# Fitting an antibody to a four-helix bundle

The target is a bacterial four-helix bundle protein. The site lies where its N-terminal region runs alongside its C-terminal helix, and the binder is an antibody Fv.

Target sequence: MNVKTFKDLIVWQKAHKLTLEIYKATKIFPKEEKFGIVSQIRRSSSAIPTNIVEGFKRRTTRDYLHFINIADASLEETKYLLLLAHDLGYLKDKEYKELLCDYEEISRMIGVLEKSLKHRL

Starting antibody: VH: QVQLVQSGAEVKKPGASVKVSCKGSGYSLEDHAIHWVRQAPGQRLEWIGEILALFGLLYYNQKFKGRVTLTVDISASTAYMELSSLRSEDTAVYYCARAEFTDDDIVLIAVWGQGTLVTVSS VL: DVVMTQSPLSLPVTPGEPASISCRSSQSRNGRDANKKLNWYLQKPGQSPQLLIYGASKRASGVPDRFSGSGSGTDFTLKISRVEAEDVGVYYCMQTNEDTTTFGQGTKVEIK

Modelled complex:
Amino acid sequence: MNVKTFKDLIVWQKAHKLTLEIYKATKIFPKEEKFGIVSQIRRSSSAIPTNIVEGFKRRTTRDYLHFINIADASLEETKYLLLLAHDLGYLKDKEYKELLCDYEEISRMIGVLEKSLKHRL
Amino acid sequence: QVQLVQSGAEVKKPGASVKVSCKGSGYSLEDHAIHWVRQAPGQRLEWIGEILALFGLLYYNQKFKGRVTLTVDISASTAYMELSSLRSEDTAVYYCARAEFTDDDIVLIAVWGQGTLVTVSS
Amino acid sequence: DVVMTQSPLSLPVTPGEPASISCRSSQSRNGRDANKKLNWYLQKPGQSPQLLIYGASKRASGVPDRFSGSGSGTDFTLKISRVEAEDVGVYYCMQTNEDTTTFGQGTKVEIK
Repeated sequence: MNVKTFKDLIVWQKAHKLTLEIYKATKIFPKEEKFGIVSQIRRSSSAIPTNIVEGFKRRTTRDYLHFINIADASLEETKYLLLLAHDLGYLKDKEYKELLCDYEEISRMIGVLEKSLKHRL
Repeated sequence: QVQLVQSGAEVKKPGASVKVSCKGSGYSLEDHAIHWVRQAPGQRLEWIGEILALFGLLYYNQKFKGRVTLTVDISASTAYMELSSLRSEDTAVYYCARAEFTDDDIVLIAVWGQGTLVTVSS
Repeated sequence: DVVMTQSPLSLPVTPGEPASISCRSSQSRNGRDANKKLNWYLQKPGQSPQLLIYGASKRASGVPDRFSGSGSGTDFTLKISRVEAEDVGVYYCMQTNEDTTTFGQGTKVEIK
């Protein structure tokens, strides 16, 4: 595989797909949550692929690691907001478990990248 | 049970290119960095570069930058090193090796291929 | 560019005696925790390199306890408390920096 743009990154492809799933899942959340959990989880979920893109363009290992750390933090925020949405009854058990499982996969991938970049610092 | 199996010996003329393969078994290559190292006859080990395909992360020894291309075919679990514009001093055994992480964030390179002899002669 | 300098380059040893190999990095760039990035390899005649020590001092799986690593900053040492015939070969230190990975020249250990 020859990586030329961020779209060639498998981790980005998976994060982007999950962001789309968050937008779809939150369409049916209560209207009173429009500026609450809907806004929060859409922001945190989209920050993951956004920061992968930002890091991909950086020239230094330290700068790349900085953006990957932000993506990692946004992923943890997204996992919490998924839990909150589930506990409030906005996500069914199956939906919640599938989304969480998919985010855990991306969390593992980000962890590998973080370790590789840290080894260089 | 991780193993790296490299392609067979190559004989090339100056100016040609060579592509050495490194097939992994018992793991996915995409989330492990693959290093390439060479050793000319009677000489020391010389690092060529590293690829972590999942993230498009590439590092090259500046000596080889512009002549070397590292790639991974994820579906075939195979890493490749292509070296172009070959010269007689590129005659060497070429090794691939796989990096691993410890729980305390130390990277080690414990799994090595058997080596591939590339001979460049007129 | 980082240069890894080993000393000695040739080390004839009587079996049962200790051996000591030093490795010096030309510069401690801002590669954090230099110890985590320093490894030692043995290449026995006709074989691929094998990992002996990682993180400057940690023995790889299956490596006898007669091998030990130490050092910090720019200066690192590999010691063999009692050299055995199977220990002959070329020993390399290796260090990873931000954009490169570098081997030392190698130290050839032989039985005299």

Residues are numbered sequentially along each chain, without an antibody numbering scheme. At the outset, CDR-H2 covers a hydrophobic patch that includes target I10, V11, M109 and L113, while CDR-H3 and the light chain meet the largely basic stretch from target K115 to L121. All structures and effects described here come from computation, and none has been measured in the laboratory.

Each candidate is built on the parent, the best design up to that point, and is compared with it.

## The rim of the interface

The first candidate carries light-chain R32Y/E98D. R32 has no lasting contact with the target, and E98 forms a backbone-to-backbone hydrogen bond with target R120. Predicted binding is reduced, so the starting design remains the parent. Y32 finds no partner, while D98 still bonds to R120 through its backbone. These contacts do not clearly explain the loss.

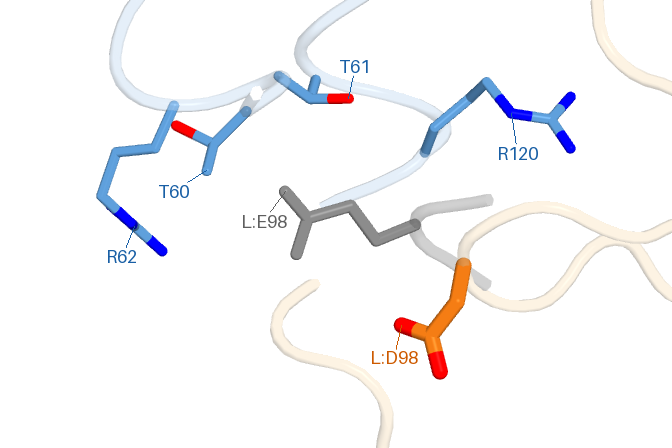
Light-chain E98D near target T61 and R120, with the old side chain in gray, the new one in orange and target residues in blue. Dashes in these pictures mark polar contacts in a single prediction; the discussion ignores those that don't recur across predictions.

Heavy-chain E30K/D31Q removes two acids from CDR-H1, where E30 makes no steady contact and D31 grazes target V112. Predicted binding is essentially unchanged, and the parent is kept. K30 is also unengaged and Q31 stays at the edge of V112, probably too loosely involved for the altered charge to matter much.

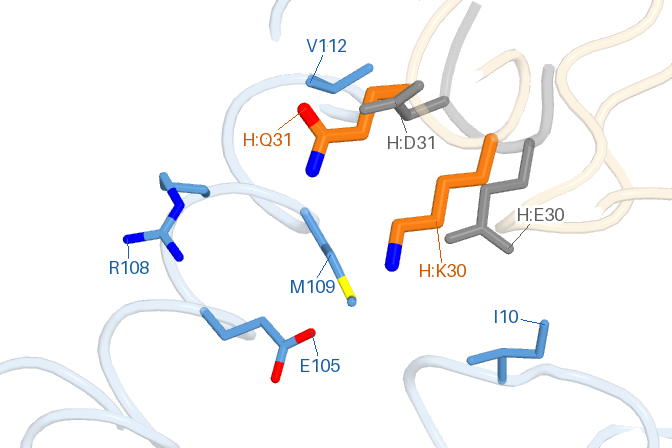
Heavy-chain E30K/D31Q with target I10, E105, R108, M109 and V112.

## Along the C-terminal helix

The next candidate combines heavy-chain D105A with light-chain N97F. D105 lies against target K115, and the backbone of N97 hydrogen-bonds to target R120. The pair is predicted to improve binding and is carried forward.

A105 now touches target K115 and K118 and makes a backbone hydrogen bond to H119, while F97 keeps the bond to R120. Nearby, heavy-chain F101 reaches target H119 and heavy-chain D103 forms a salt bridge with K115. Light-chain E98 also gains a hydrogen bond to target T61. The small alanine may let CDR-H3 settle closer to the helix, although its effect cannot be separated from that of N97F.

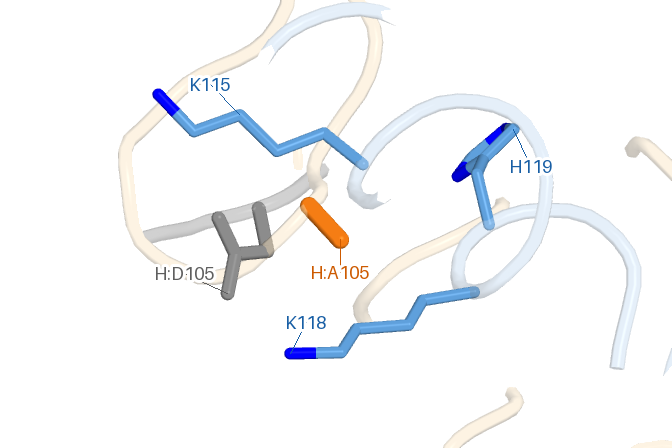
Heavy-chain D105A beside target K115, K118 and H119.

In the same loop, heavy-chain F101P/I106Q replaces a ring that spans target K115, S116 and H119 and an isoleucine that brushes H119. Predicted binding is greatly reduced, and the parent stands. P101 touches only K115, Q106 has no stable partner, and heavy-chain A105 loses its packing against K115 and K118. Proline offers less surface than phenylalanine and restricts the backbone, so it plausibly disturbs the whole loop. Q106 may contribute too.

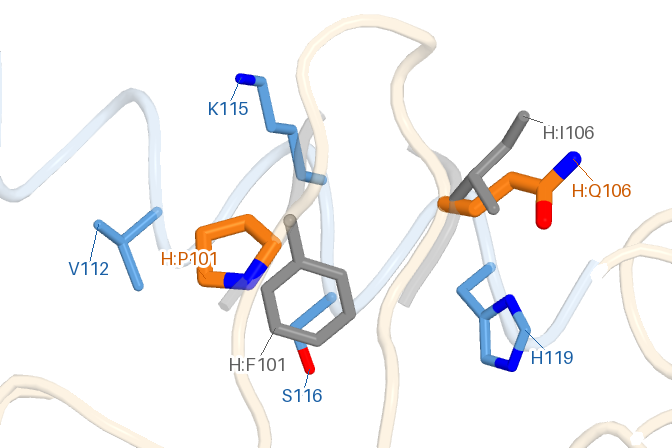
Heavy-chain F101P/I106Q with target V112, K115, S116 and H119.

Heavy-chain L52D and light-chain K37D come together. L52 rests on target V112 and L113, while K37 lies along target H119 and hydrogen-bonds to the backbone of L121. This candidate is predicted to impair binding severely and is set aside.

D52 makes no lasting contact. D37 touches and hydrogen-bonds to H119 but lacks the bond to L121, and light-chain T96 and F97 lose interactions with the end of the helix. Putting a carboxylate against a hydrophobic surface is a likely cost, and losing the reach of lysine may be another. A basic helix does not necessarily welcome acids everywhere.

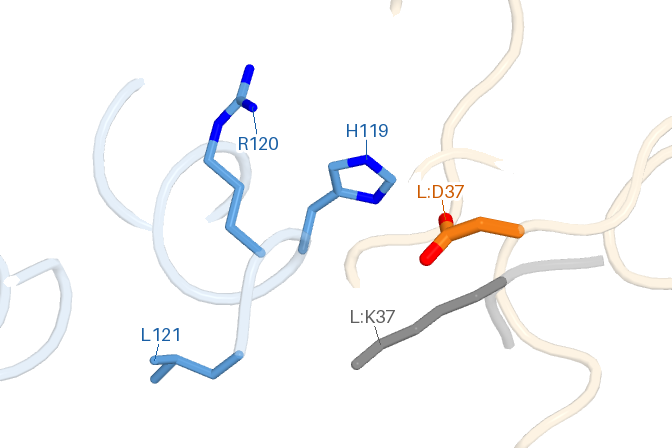
Light-chain K37D near target H119, R120 and L121.

Heavy-chain L57M alters a single CDR-H2 residue that contacts target L113 and L117. The mutation is predicted to impair binding and is not kept. Methionine preserves those contacts and extends to target R120, but light-chain T96, F97 and T100 lose interactions with that arginine. Despite some new contacts elsewhere, the longer side chain seems to unsettle the way R120 sits against CDR-L3.

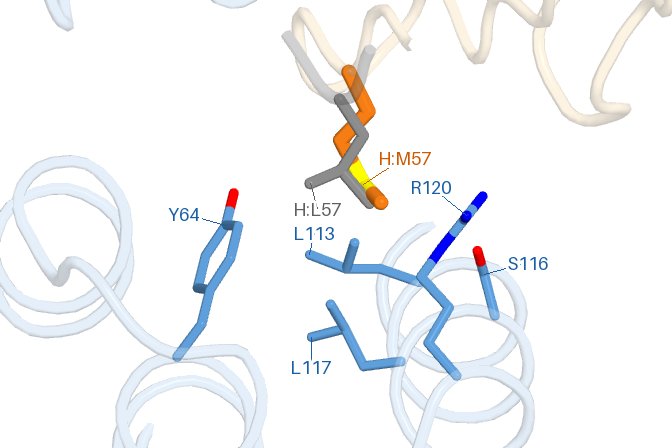
Heavy-chain L57M among target Y64, L113, L117 and R120.

## The hydrophobic patch and the target's termini

Heavy-chain E30L/L54A changes two residues around the patch. In the parent, E30 sits near the like charge of target E105, and L54 covers target I10 and M109. Predicted binding is improved, and this candidate becomes the parent.

L30 takes over the contact with I10 and M109. A54 still touches M109, and its backbone now hydrogen-bonds to the backbones of target I10 and V11. Heavy-chain F55 also reaches target I110. The mutations may cooperate, with alanine allowing a closer approach while leucine replaces the lost hydrophobic surface and removes a repulsion.

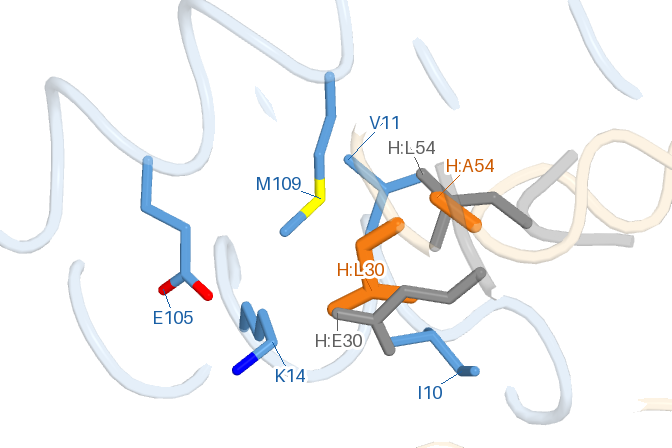
Heavy-chain E30L/L54A with target I10, V11, E105 and M109.

At the other end of the site, light-chain G31L adds a side chain where glycine only skims target L121. It leaves predicted binding about the same, and the parent is retained. L31 forms no steady contact, which suggests that the added hydrophobic surface has nothing to cover.

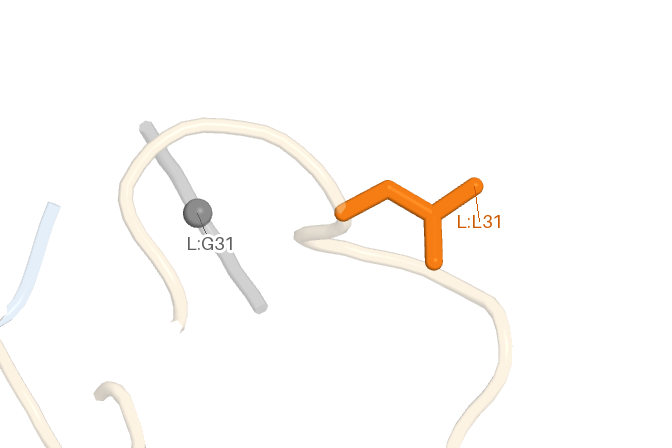
Light-chain G31L, with the old binder overlaid on the new pose and no target residue near enough to draw.

In heavy-chain G56D/V107L, the original glycine lies at the fringe of target M1, V3 and L9, and the valine contacts target H119. Together the mutations are predicted to improve binding, and both pass into the parent. D56 meets target K4 in a salt bridge, while L107 stays against H119. The new charge pair is an attractive explanation, but a better fit of leucine against the histidine is also possible.

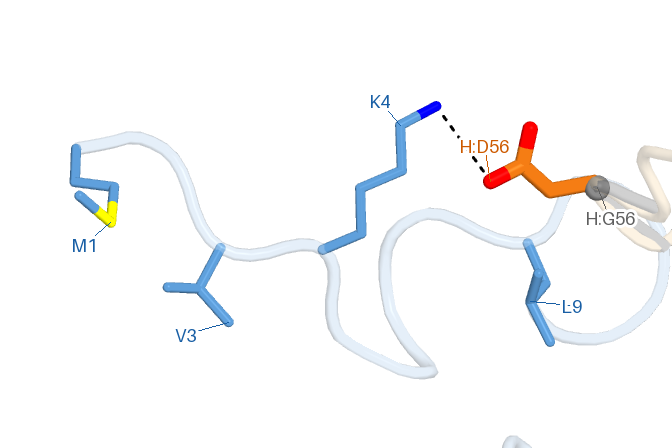
Heavy-chain G56D near target M1, V3, K4 and L9.

Another candidate pairs heavy-chain L30Y with light-chain F97P. L30 sits on target I10 and M109, and F97 by now has only marginal contact with target R120. Predicted binding is sharply reduced, so neither mutation is kept.

Y30 holds the leucine's contacts and adds target K14, while P97 is disengaged. However, heavy-chain A54 loses its backbone bond to I10, and light-chain K37 loses its bond to L121. The bulky ring may prop the heavy chain away from the patch, the proline may distort CDR-L3, or both.

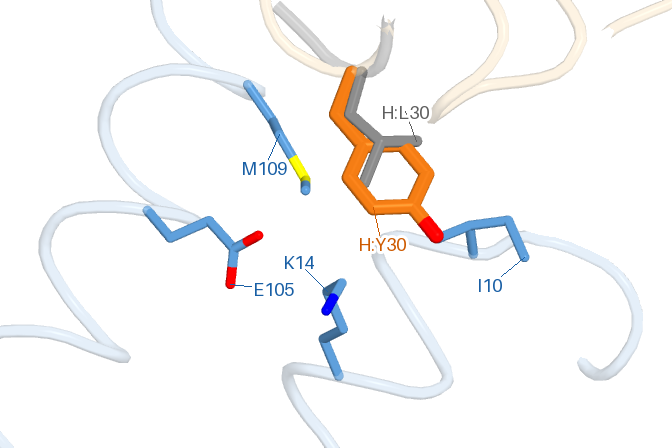
Heavy-chain L30Y with target I10, K14, E105 and M109.

## The heavy-chain loops and the helix face

Heavy-chain F55W/A105T enlarges two contact residues. F55 nestles among target V11, M109, I110 and L113, and A105 meets target K115, K118 and H119. Predicted binding is effectively unchanged, and the parent stays. W55 additionally reaches target I52 and I68 and hydrogen-bonds to the backbone of M109, while T105 reproduces the alanine's contacts. Both residues appear to be tolerated, unless their effects cancel. A wider set of contacts does not guarantee a better prediction.

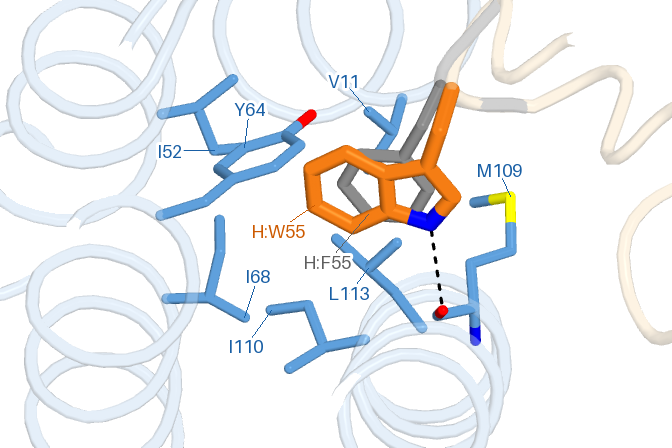
Heavy-chain F55W among target V11, I52, I68, M109, I110 and L113.

Heavy-chain A33E replaces a CDR-H1 alanine that has no regular contact with the target. Predicted binding is improved, giving a new parent. E33 hydrogen-bonds to target S116, although heavy-chain I74 loses touch with target I10. Because the mutation comes alone, the gain belongs to it. Glutamate probably succeeds by spanning the gap to a hydroxyl that alanine can neither reach nor bond with.

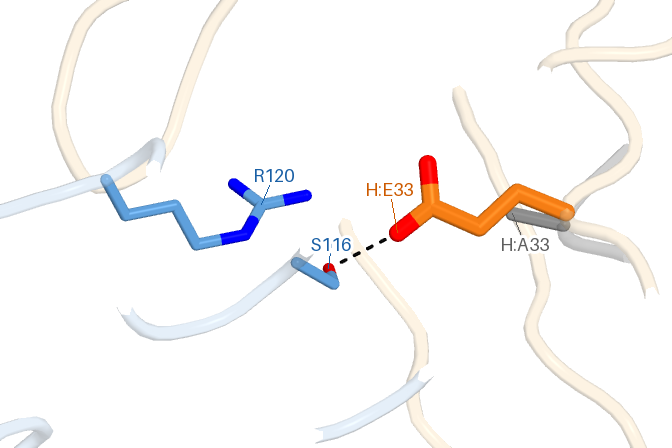
Heavy-chain A33E near target S116 and R120.

Heavy-chain F55Y adds a hydroxyl to the ring seated among target V11, M109, I110 and L113. This is predicted to impair binding strongly, and phenylalanine is retained. Y55 hydrogen-bonds to the backbones of M109 and I110, but its packing against I110 disappears, as does that of heavy-chain A54 against M109.

Size alone is an unlikely cause, since the candidate with tryptophan matches its parent. More probably, a hydroxyl at the tip of the ring is costly to bury in this pocket and shifts the loop, and the new bonds do not repay that cost.

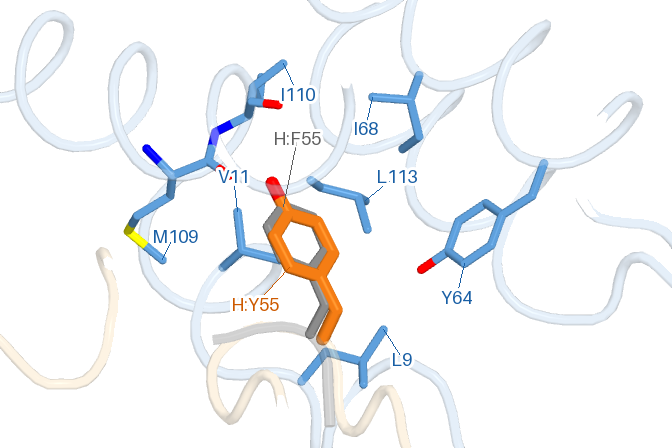
Heavy-chain F55Y among target V11, M109, I110 and L113.

Heavy-chain H32Y/A110N changes residues in CDR-H1 and CDR-H3 that have no consistent target contact. Predicted binding shows no real change, and the parent is kept. Neither new side chain engages the target, which probably explains the neutral result despite small shifts in neighboring contacts.

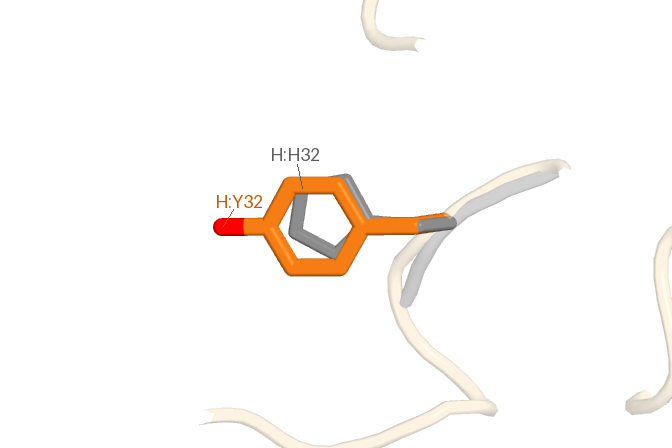
Heavy-chain H32Y, with no target residue near enough to draw.

## The whole interface

The best design is the parent that emerges from the A33E candidate. It carries heavy-chain E30L/A33E/L54A/G56D/D105A/V107L and light-chain N97F. Its predicted binding is greatly improved over the start, and its interface is modelled with confidence.

Final antibody: VH: QVQLVQSGAEVKKPGASVKVSCKGSGYSLLDHEIHWVRQAPGQRLEWIGEILAAFDLLYYNQKFKGRVTLTVDISASTAYMELSSLRSEDTAVYYCARAEFTDDAILLIAVWGQGTLVTVSS VL: DVVMTQSPLSLPVTPGEPASISCRSSQSRNGRDANKKLNWYLQKPGQSPQLLIYGASKRASGVPDRFSGSGSGTDFTLKISRVEAEDVGVYYCMQTFEDTTTFGQGTKVEIK

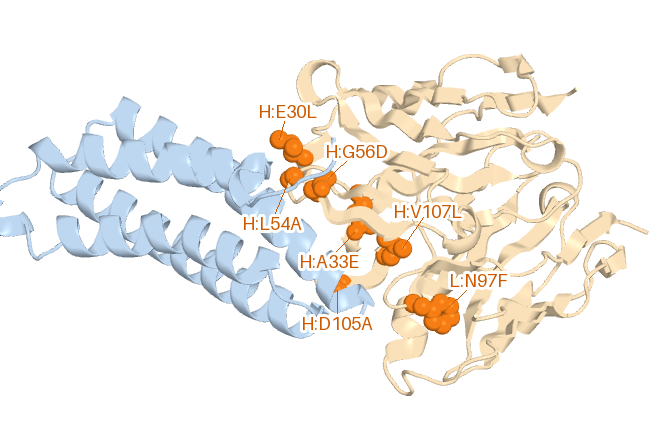
The final complex, with the target in pale blue, the antibody in pale orange and side chains that differ from the start as orange spheres.

On the hydrophobic patch, the predictions favor nonpolar side chains of well-matched size. Heavy-chain F55 fills the pocket formed by target V11, M109, I110 and L113, and heavy-chain L52 covers V112 and L113. Leucine at heavy-chain position 30, paired with alanine at 54, covers target I10 and M109 while leaving room for backbone hydrogen bonds.

Along the C-terminal helix, the favored arrangement has an aromatic ring at heavy-chain 101, a small uncharged residue at 105 and an aliphatic one at 107, all around target H119. Light-chain K37, T96 and E98 hold target H119 to L121 through hydrogen bonds. Acids suit positions with a specific partner: heavy-chain D31, E33, E50 and D103 meet target R108, S116, R120 and K115, respectively. The role of heavy-chain D56 is less certain, since in the final model it rests on target V3 without the salt bridge to K4.

The predictions argue most directly against tyrosine at heavy-chain 55 and methionine at heavy-chain 57. Evidence from paired mutations also discourages aspartate at heavy-chain 52 or light-chain 37, proline at heavy-chain 101 or light-chain 97, a bulky ring at heavy-chain 30, and light-chain R32Y/E98D. Overall, the predictions favor additions that preserve both the close fit on the hydrophobic patch and the hold on the end of the helix.